# A nanobody against a MaoC-like domain-containing protein

The site on this MaoC-like domain-containing protein from the Patescibacteria group posed a mixed chemical problem. Its strands and loops place aliphatic side chains among small hydroxyl groups and charges, so a binder had to cover nonpolar surface without leaving polar neighbours unpaired.

Target: MKFEDINVGYETEPVLCSFSEEDIKAFAKLSGDQSPLHLDDGFARTKGYKGRLAHGLLVASKFSYLVGMVIPGKDSLYLSQNLNFHRPILAGEKFKVKGTVVSKSESTKIVEIKMEIFDSEGRVAVEGRALVKII

Starting nanobody (VHH): QVQLQESGGGSVQAGGSLRLSCVASGSTLRIIGVDWYRQAPGKQRELVAGIFGERYTGYGDFVKGRFTISRDNAKNTVYLQMDSLKPEDTAVYYCAALLAGTSGVGYKYWGHGTQVTVSS

Modelled complex:
Amino acid sequence: MKFEDINVGYETEPVLCSFSEEDIKAFAKLSGDQSPLHLDDGFARTKGYKGRLAHGLLVASKFSYLVGMVIPGKDSLYLSQNLNFHRPILAGEKFKVKGTVVSKSESTKIVEIKMEIFDSEGRVAVEGRALVKII
Amino acid sequence: QVQLQESGGGSVQAGGSLRLSCVASGSTLRIIGVDWYRQAPGKQRELVAGIFGERYTGYGDFVKGRFTISRDNAKNTVYLQMDSLKPEDTAVYYCAALLAGTSGVGYKYWGHGTQVTVSS
Repeated sequence: MKFEDINVGYETEPVLCSFSEEDIKAFAKLSGDQSPLHLDDGFARTKGYKGRLAHGLLVASKFSYLVGMVIPGKDSLYLSQNLNFHRPILAGEKFKVKGTVVSKSESTKIVEIKMEIFDSEGRVAVEGRALVKII
Repeated sequence: QVQLQESGGGSVQAGGSLRLSCVASGSTLRIIGVDWYRQAPGKQRELVAGIFGERYTGYGDFVKGRFTISRDNAKNTVYLQMDSLKPEDTAVYYCAALLAGTSGVGYKYWGHGTQVTVSS
């Protein structure tokens, strides 16, 4: 997507996503985060959850999908991302990822994108803002 | 209620320096970024320089290292230091600011302009 074609206020179509137990195991191996909260349903239930949780950073990795594939896409450099984790996402739980363009800088070719993940009940699970340069 | 004011313009000999300021007042909104534009008589408005966030800067090709943009968050002010000025830099200089709001969507505001005149 060209810089001049990106408009403040643009919202992406929400994308329906989920992570299987196999996806979570793969991320645990890749990241080294082998916490039983993510790998053992019994342990997660002792902590008050319905089952094992996806890693917060695995869930937030869908923001990389937005930047690299949706807005702005391939001609972009991911400069920064802040994150707030409000609610967990369970293994197999459906969630939605959405981005909104909140500002753009003509001089620097940087776009600020508000990013949100909504859990299966429509509540905000993860939110944050990215700065992305169009190259 | 939001007021965006340029200052620091004036007349200077070629090779001289000026420092322009862009300040936002009359609101609790903070400056997210500032772009400076200039327009000489009979010419199209052109981007000079800008700053976004704390440290991301960009410059028009004609600047060639002569101008430096900076900010002072305590004063809610952005500065454009212009060195090695040339007669062709003569123009009205405008700042355009992106201000943050509680909604999280920034809006661009324009100042009234400040005249820069460089004599040979």

Numbering is sequential along each chain and follows no antibody scheme. All structures and binding effects were computed, not measured.

In the starting model, binder Phe52 and Tyr56 in CDR2 covered target Ile110 and Leu131, also reaching target Ser105 and Leu79, respectively. Target Ser107 lay against framework Leu47 and hydrogen-bonded to Asp35 in CDR1. In CDR3, Gly106 shared a backbone hydrogen bond with target Val102. All replacements were in the binder.

## Val105→Leu

The Val105→Leu variant's predicted grip on the target was tighter than before. In CDR3, valine had only grazed target Val8 and Val102, whereas leucine settled against target Val8 and Gly9. Its extra carbon probably buried more nonpolar surface. This variant became the running best.

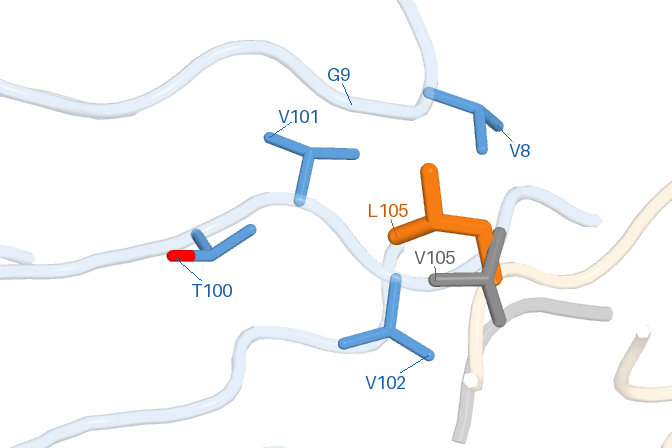
Val105→Leu beside target Val8, Gly9 and Val102, with the old side chain gray, the new one orange and target residues blue. Dashes in these pictures mark polar contacts in a single prediction; the description keeps to bonds found in a majority of the models.

## Phe52→Leu and Leu105→Phe

Upon Phe52→Leu and Leu105→Phe, the complex was predicted to form far less readily. Binder Phe52 had covered target Ser105, Ile110 and Leu131, and binder Leu105 had met target Val8 and Gly9. The variant could not be placed reliably, so neither replacement could be singled out.

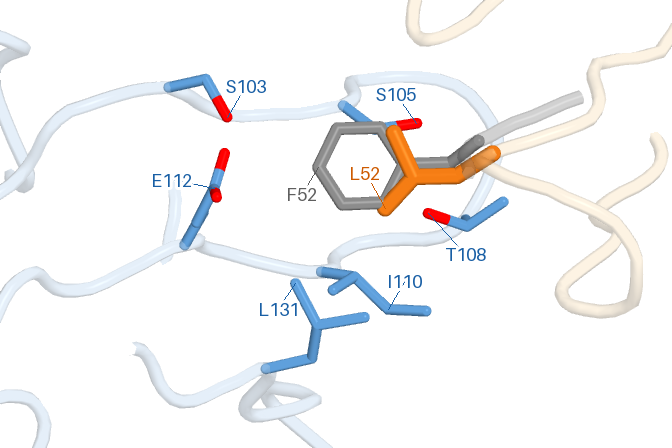
Phe52→Leu with target Ser105, Ile110 and Leu131.

## Phe52→His and Lys108→Leu

When Phe52→His and Lys108→Leu went into the binder, predicted affinity fell sharply. No dependable binding mode emerged. Polar histidine may have suited target Ile110 and Leu131 poorly, but leucine also could not keep the salt bridge from CDR3 Lys108 to target Glu106.

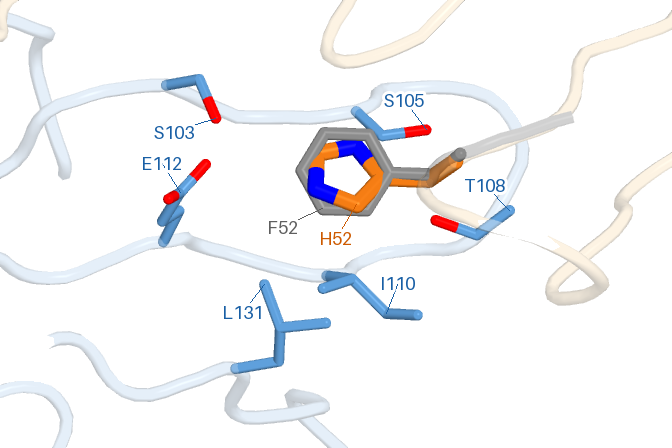
Phe52→His with target Ser105, Ile110 and Leu131.

## Asp35→Ser and Gly58→Asp

Carrying Asp35→Ser and Gly58→Asp, the nanobody was expected to bind much more weakly than the running best. Binder Asp35 had hydrogen-bonded to target Ser107, and Gly58 in CDR2 had skimmed target Ser107 and Thr108. Moving a carboxylate may have disturbed the fit to this loop, though the variant's placement was too uncertain to tell.

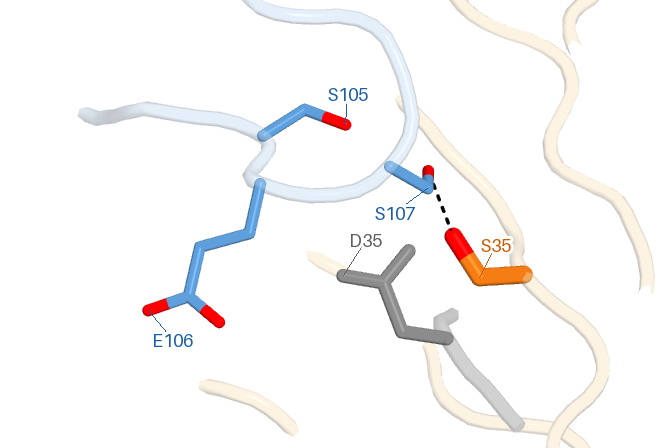
Asp35→Ser with target Ser105, Glu106 and Ser107.

## Gly104→Thr and Leu105→Gly

After Gly104→Thr and Leu105→Gly, the computed affinity was lower. Binder Gly104 had brushed target Val102 and Arg129, while threonine found no lasting partner. Binder Gly105 only grazed target Val8 and Val102. Losing leucine's packing was a plausible cause, although threonine may have contributed.

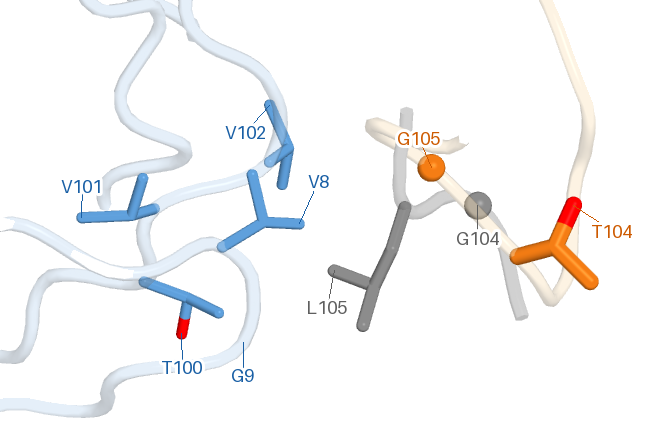
Leu105→Gly and Gly104→Thr with target Val8, Gly9 and Val102.

## Asp35→Tyr, Phe52→Tyr, Gly58→Gln and Leu105→Thr

With Asp35→Tyr, Phe52→Tyr, Gly58→Gln and Leu105→Thr, the modelled grip was far looser. The variant added bulk where the binder had faced target Ser107 and put hydroxyls at two nonpolar contacts. Either could have hurt, but there was no trustworthy complex to inspect.

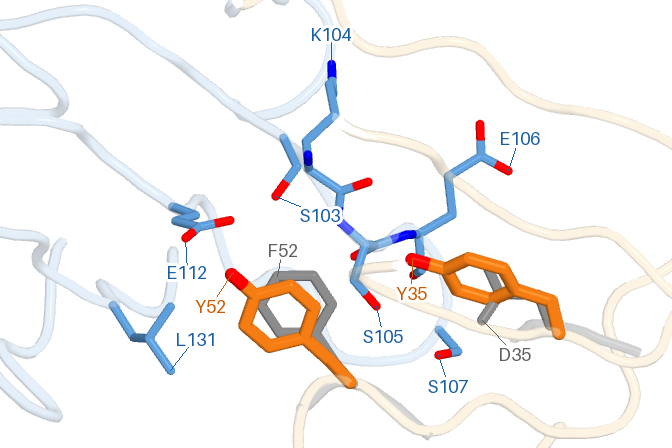
Phe52→Tyr and Asp35→Tyr laid onto the earlier design's pose, with target Ser105, Ser107 and Leu131.

## Leu99→Ile and Gly106→Ser

Upon Leu99→Ile and Gly106→Ser, the complex was predicted to form more readily. Binder Ser106 kept the backbone bond to target Val102 and added packing against target Ser103, while binder Leu105 now also rested on target Val102. Neither residue at CDR3 position 99 held a lasting contact, making serine the likelier contributor, though it was not tested alone. Both replacements were carried forward.

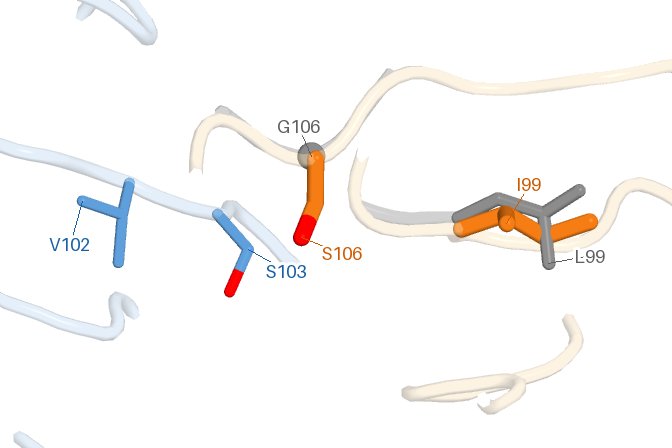
Gly106→Ser and Leu99→Ile with target Val102 and Ser103.

## Gly50→Ala

When Gly50→Ala went into CDR2, predicted affinity dropped steeply. Glycine and alanine alike made only glancing contact with target Ser107 and Thr108, so the contacts did not explain the loss.

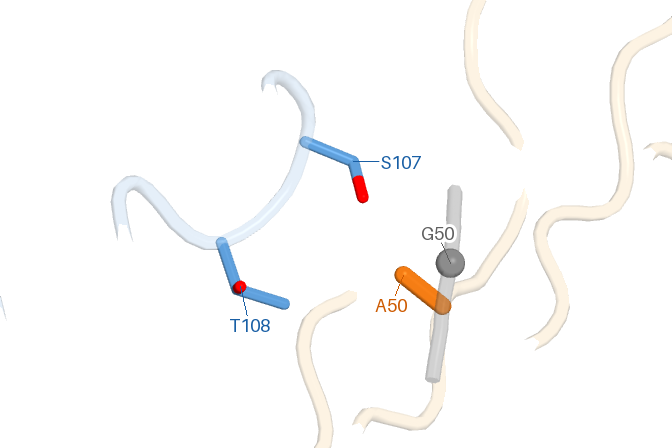
Gly50→Ala with target Ser107 and Thr108.

## Phe52→Met and Leu98→Ile

Carrying Phe52→Met and Leu98→Ile, the nanobody was predicted to be a much weaker binder than the running best. Methionine kept phenylalanine's partners and added target Thr108, while CDR3 position 98 stayed against target Ser105. Binder Asp35, Tyr56 and Gly104 gained hydrogen bonds, but packing was lost between binder Leu105 and target Val8, and between binder Ser106 and target Ser103. Those CDR3 losses may have outweighed the gains.

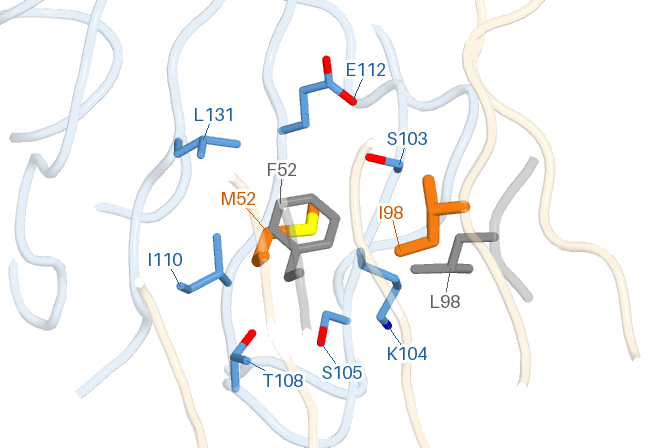
Phe52→Met and Leu98→Ile with target Ser105, Thr108, Ile110 and Leu131.

## Ile32→Val, Gly50→Ala, Phe52→Met and Gly58→Ala

After Ile32→Val, Gly50→Ala, Phe52→Met and Gly58→Ala, the computed affinity was higher. Binder Met52 kept target Ser105 and Ile110 and traded target Leu131 for Thr108, while binder Tyr56 gained a hydrogen bond to the backbone of target Leu79. The other contacts stayed faint: binder position 32 with target Ser103 and Glu112, and both alanines with target Ser107 and Thr108.

Gly50→Ala and Phe52→Met had each appeared in a much poorer variant, so their effects apparently depended on the surrounding residues. Flexible methionine may have accommodated the added methyl groups. All four replacements entered the running best.

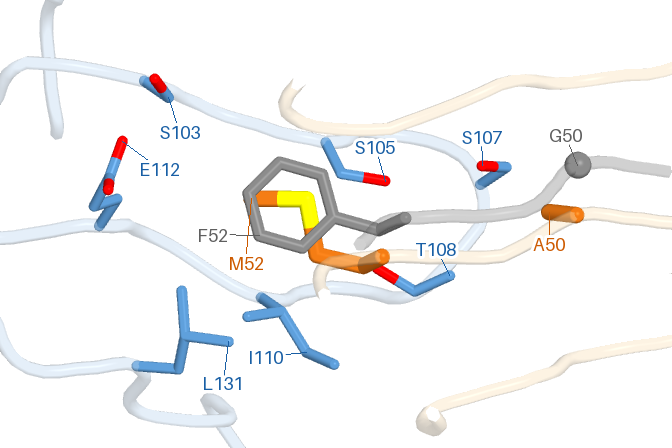
Phe52→Met and Gly50→Ala with target Ser105, Ser107, Thr108 and Ile110.

## Arg30→Leu and Leu98→Asn

With Arg30→Leu and Leu98→Asn, the predicted grip was much looser. In CDR1, Arg30 had formed a salt bridge with target Glu112, despite the nearby positive charge of target Arg129. Leucine there engaged nothing consistently. Binder position 98 gave up packing on target Ser105, and binder Leu105 lost its hold on target Val8 and Gly9. New contacts from binder Val32 and Ser106 to target Glu112 apparently did not compensate.

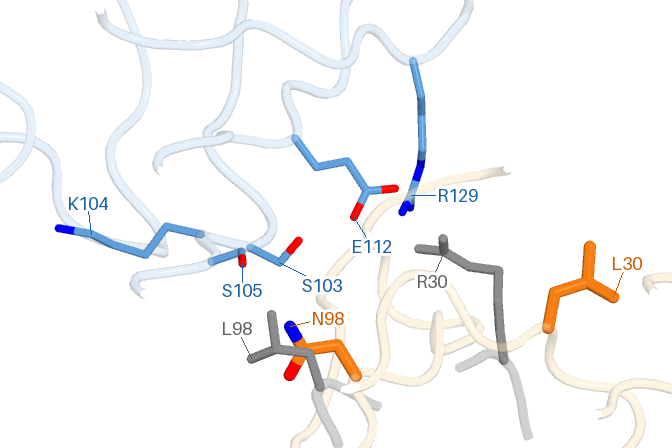
Leu98→Asn and Arg30→Leu with target Ser105, Glu112 and Arg129.

## Arg30→Lys and Leu105→Ala

Upon Arg30→Lys and Leu105→Ala, the modelled complex formed far less readily. Lysine preserved the charge but not the bridge to target Glu112. Alanine merely brushed target Val8 and Val102, where leucine had packed. Either loss could have been responsible.

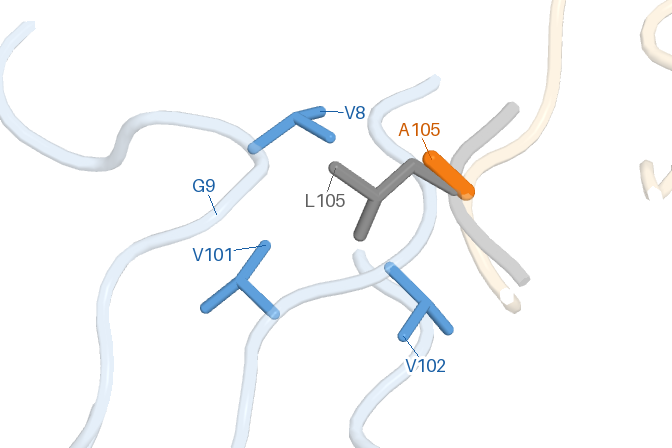
Leu105→Ala with target Val8, Gly9 and Val102.

## Arg30→Ile

When Arg30→Ile went in alone, predicted affinity fell a long way. The bridge to target Glu112 vanished, and isoleucine found no stable contact. Packing shifted elsewhere too: binder Met52 gained target Leu131 as binder Tyr56 lost it, and binder Leu105 lost target Val8. Arginine may therefore have helped seat the whole interface.

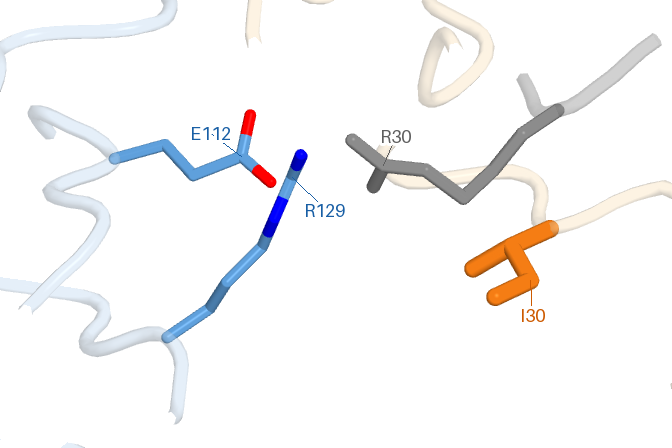
Arg30→Ile with target Glu112 and Arg129.

## Gly104→Arg

Carrying Gly104→Arg, the nanobody was expected to bind far more weakly than the running best. Glycine had lightly touched target Val102 and Arg129, and arginine made no persistent contact, which hardly explained so large a loss. Since the threonine variant also fared worse, CDR3 may need glycine's backbone freedom here.

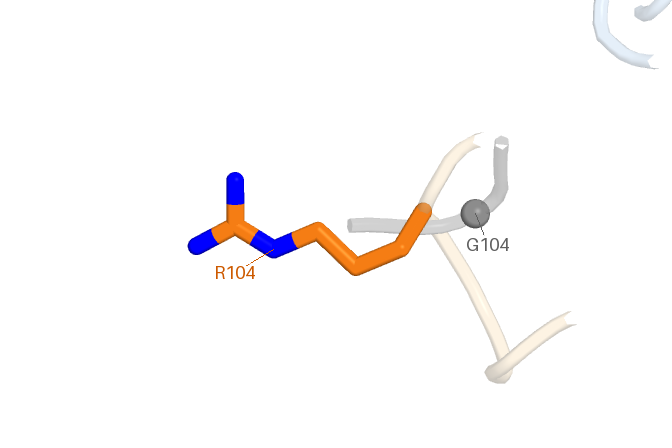
Gly104→Arg, with no target residue close enough to draw.

## Arg30→Asn

After Arg30→Asn, the computed affinity was much lower. Short, neutral asparagine did not engage target Glu112, and binder Tyr56, Leu98 and Leu105 lost packing on target Leu131, Ser105 and Val8, respectively. With lysine also failing to bridge, the position seemed to need arginine's reach and forked guanidinium group.

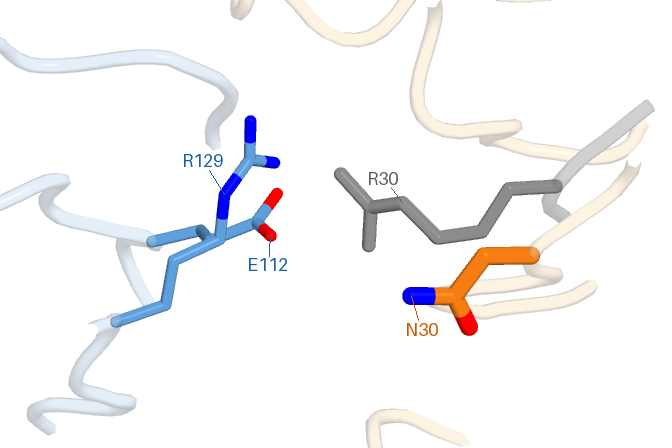
Arg30→Asn with target Glu112 and Arg129.

## Thr28→Gly and Thr102→Ser

With Thr28→Gly and Thr102→Ser, the predicted grip was about as tight as before. Neither position, in CDR1 and CDR3 respectively, kept in contact with the target before or after, which probably explained the tolerance. The running best was unchanged.

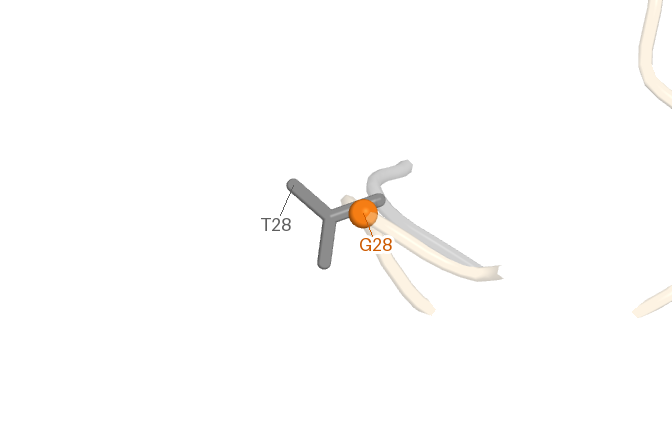
Thr28→Gly, with no target residue close enough to draw.

## The resulting design and what the target favors

The overall best combined Ile32→Val, Gly50→Ala, Phe52→Met, Gly58→Ala, Leu99→Ile, Val105→Leu and Gly106→Ser. It was predicted to bind far better than the start, with moderate confidence in its modelled interface.

Final nanobody: QVQLQESGGGSVQAGGSLRLSCVASGSTLRIVGVDWYRQAPGKQRELVAAIMGERYTAYGDFVKGRFTISRDNAKNTVYLQMDSLKPEDTAVYYCAALIAGTSGLSYKYWGHGTQVTVSS

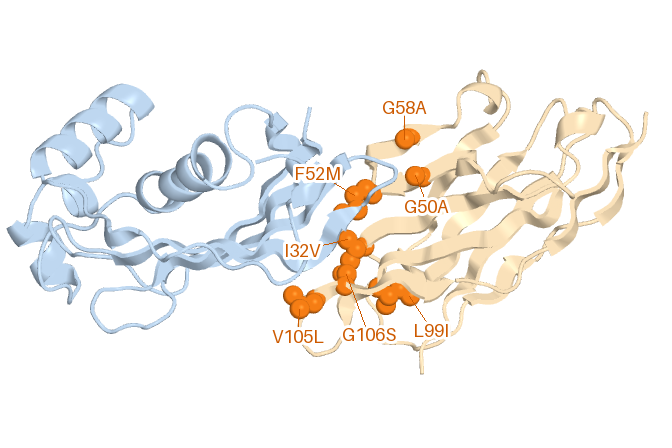
The whole final complex, with the target pale blue, the binder pale orange and side chains that differ from the start as orange spheres.

The predictions favored a binder with arginine at position 30 to pair with target Glu112, and leucine at 105 to cover target Val8, Gly9 and Val102. These two had support from single replacements. Serine at binder position 106 kept the backbone bond to target Val102 while packing against and hydrogen-bonding to target Ser103.

In CDR2, the favored designs covered target Leu79, Ile110 and Leu131 with binder Tyr56 and a sizeable nonpolar residue at 52: phenylalanine, or methionine in the company of binder Val32, Ala50 and Ala58. Binder Asp35 and Leu47 held target Ser107, and binder Leu98 rested on target Ser105.

The predictions argued against replacing binder Arg30 or Gly104, or introducing Gly50→Ala alone. Less directly, since these came in combinations, they disfavored very small residues at binder position 105, leucine, histidine or tyrosine at 52, and larger polar side chains at 58.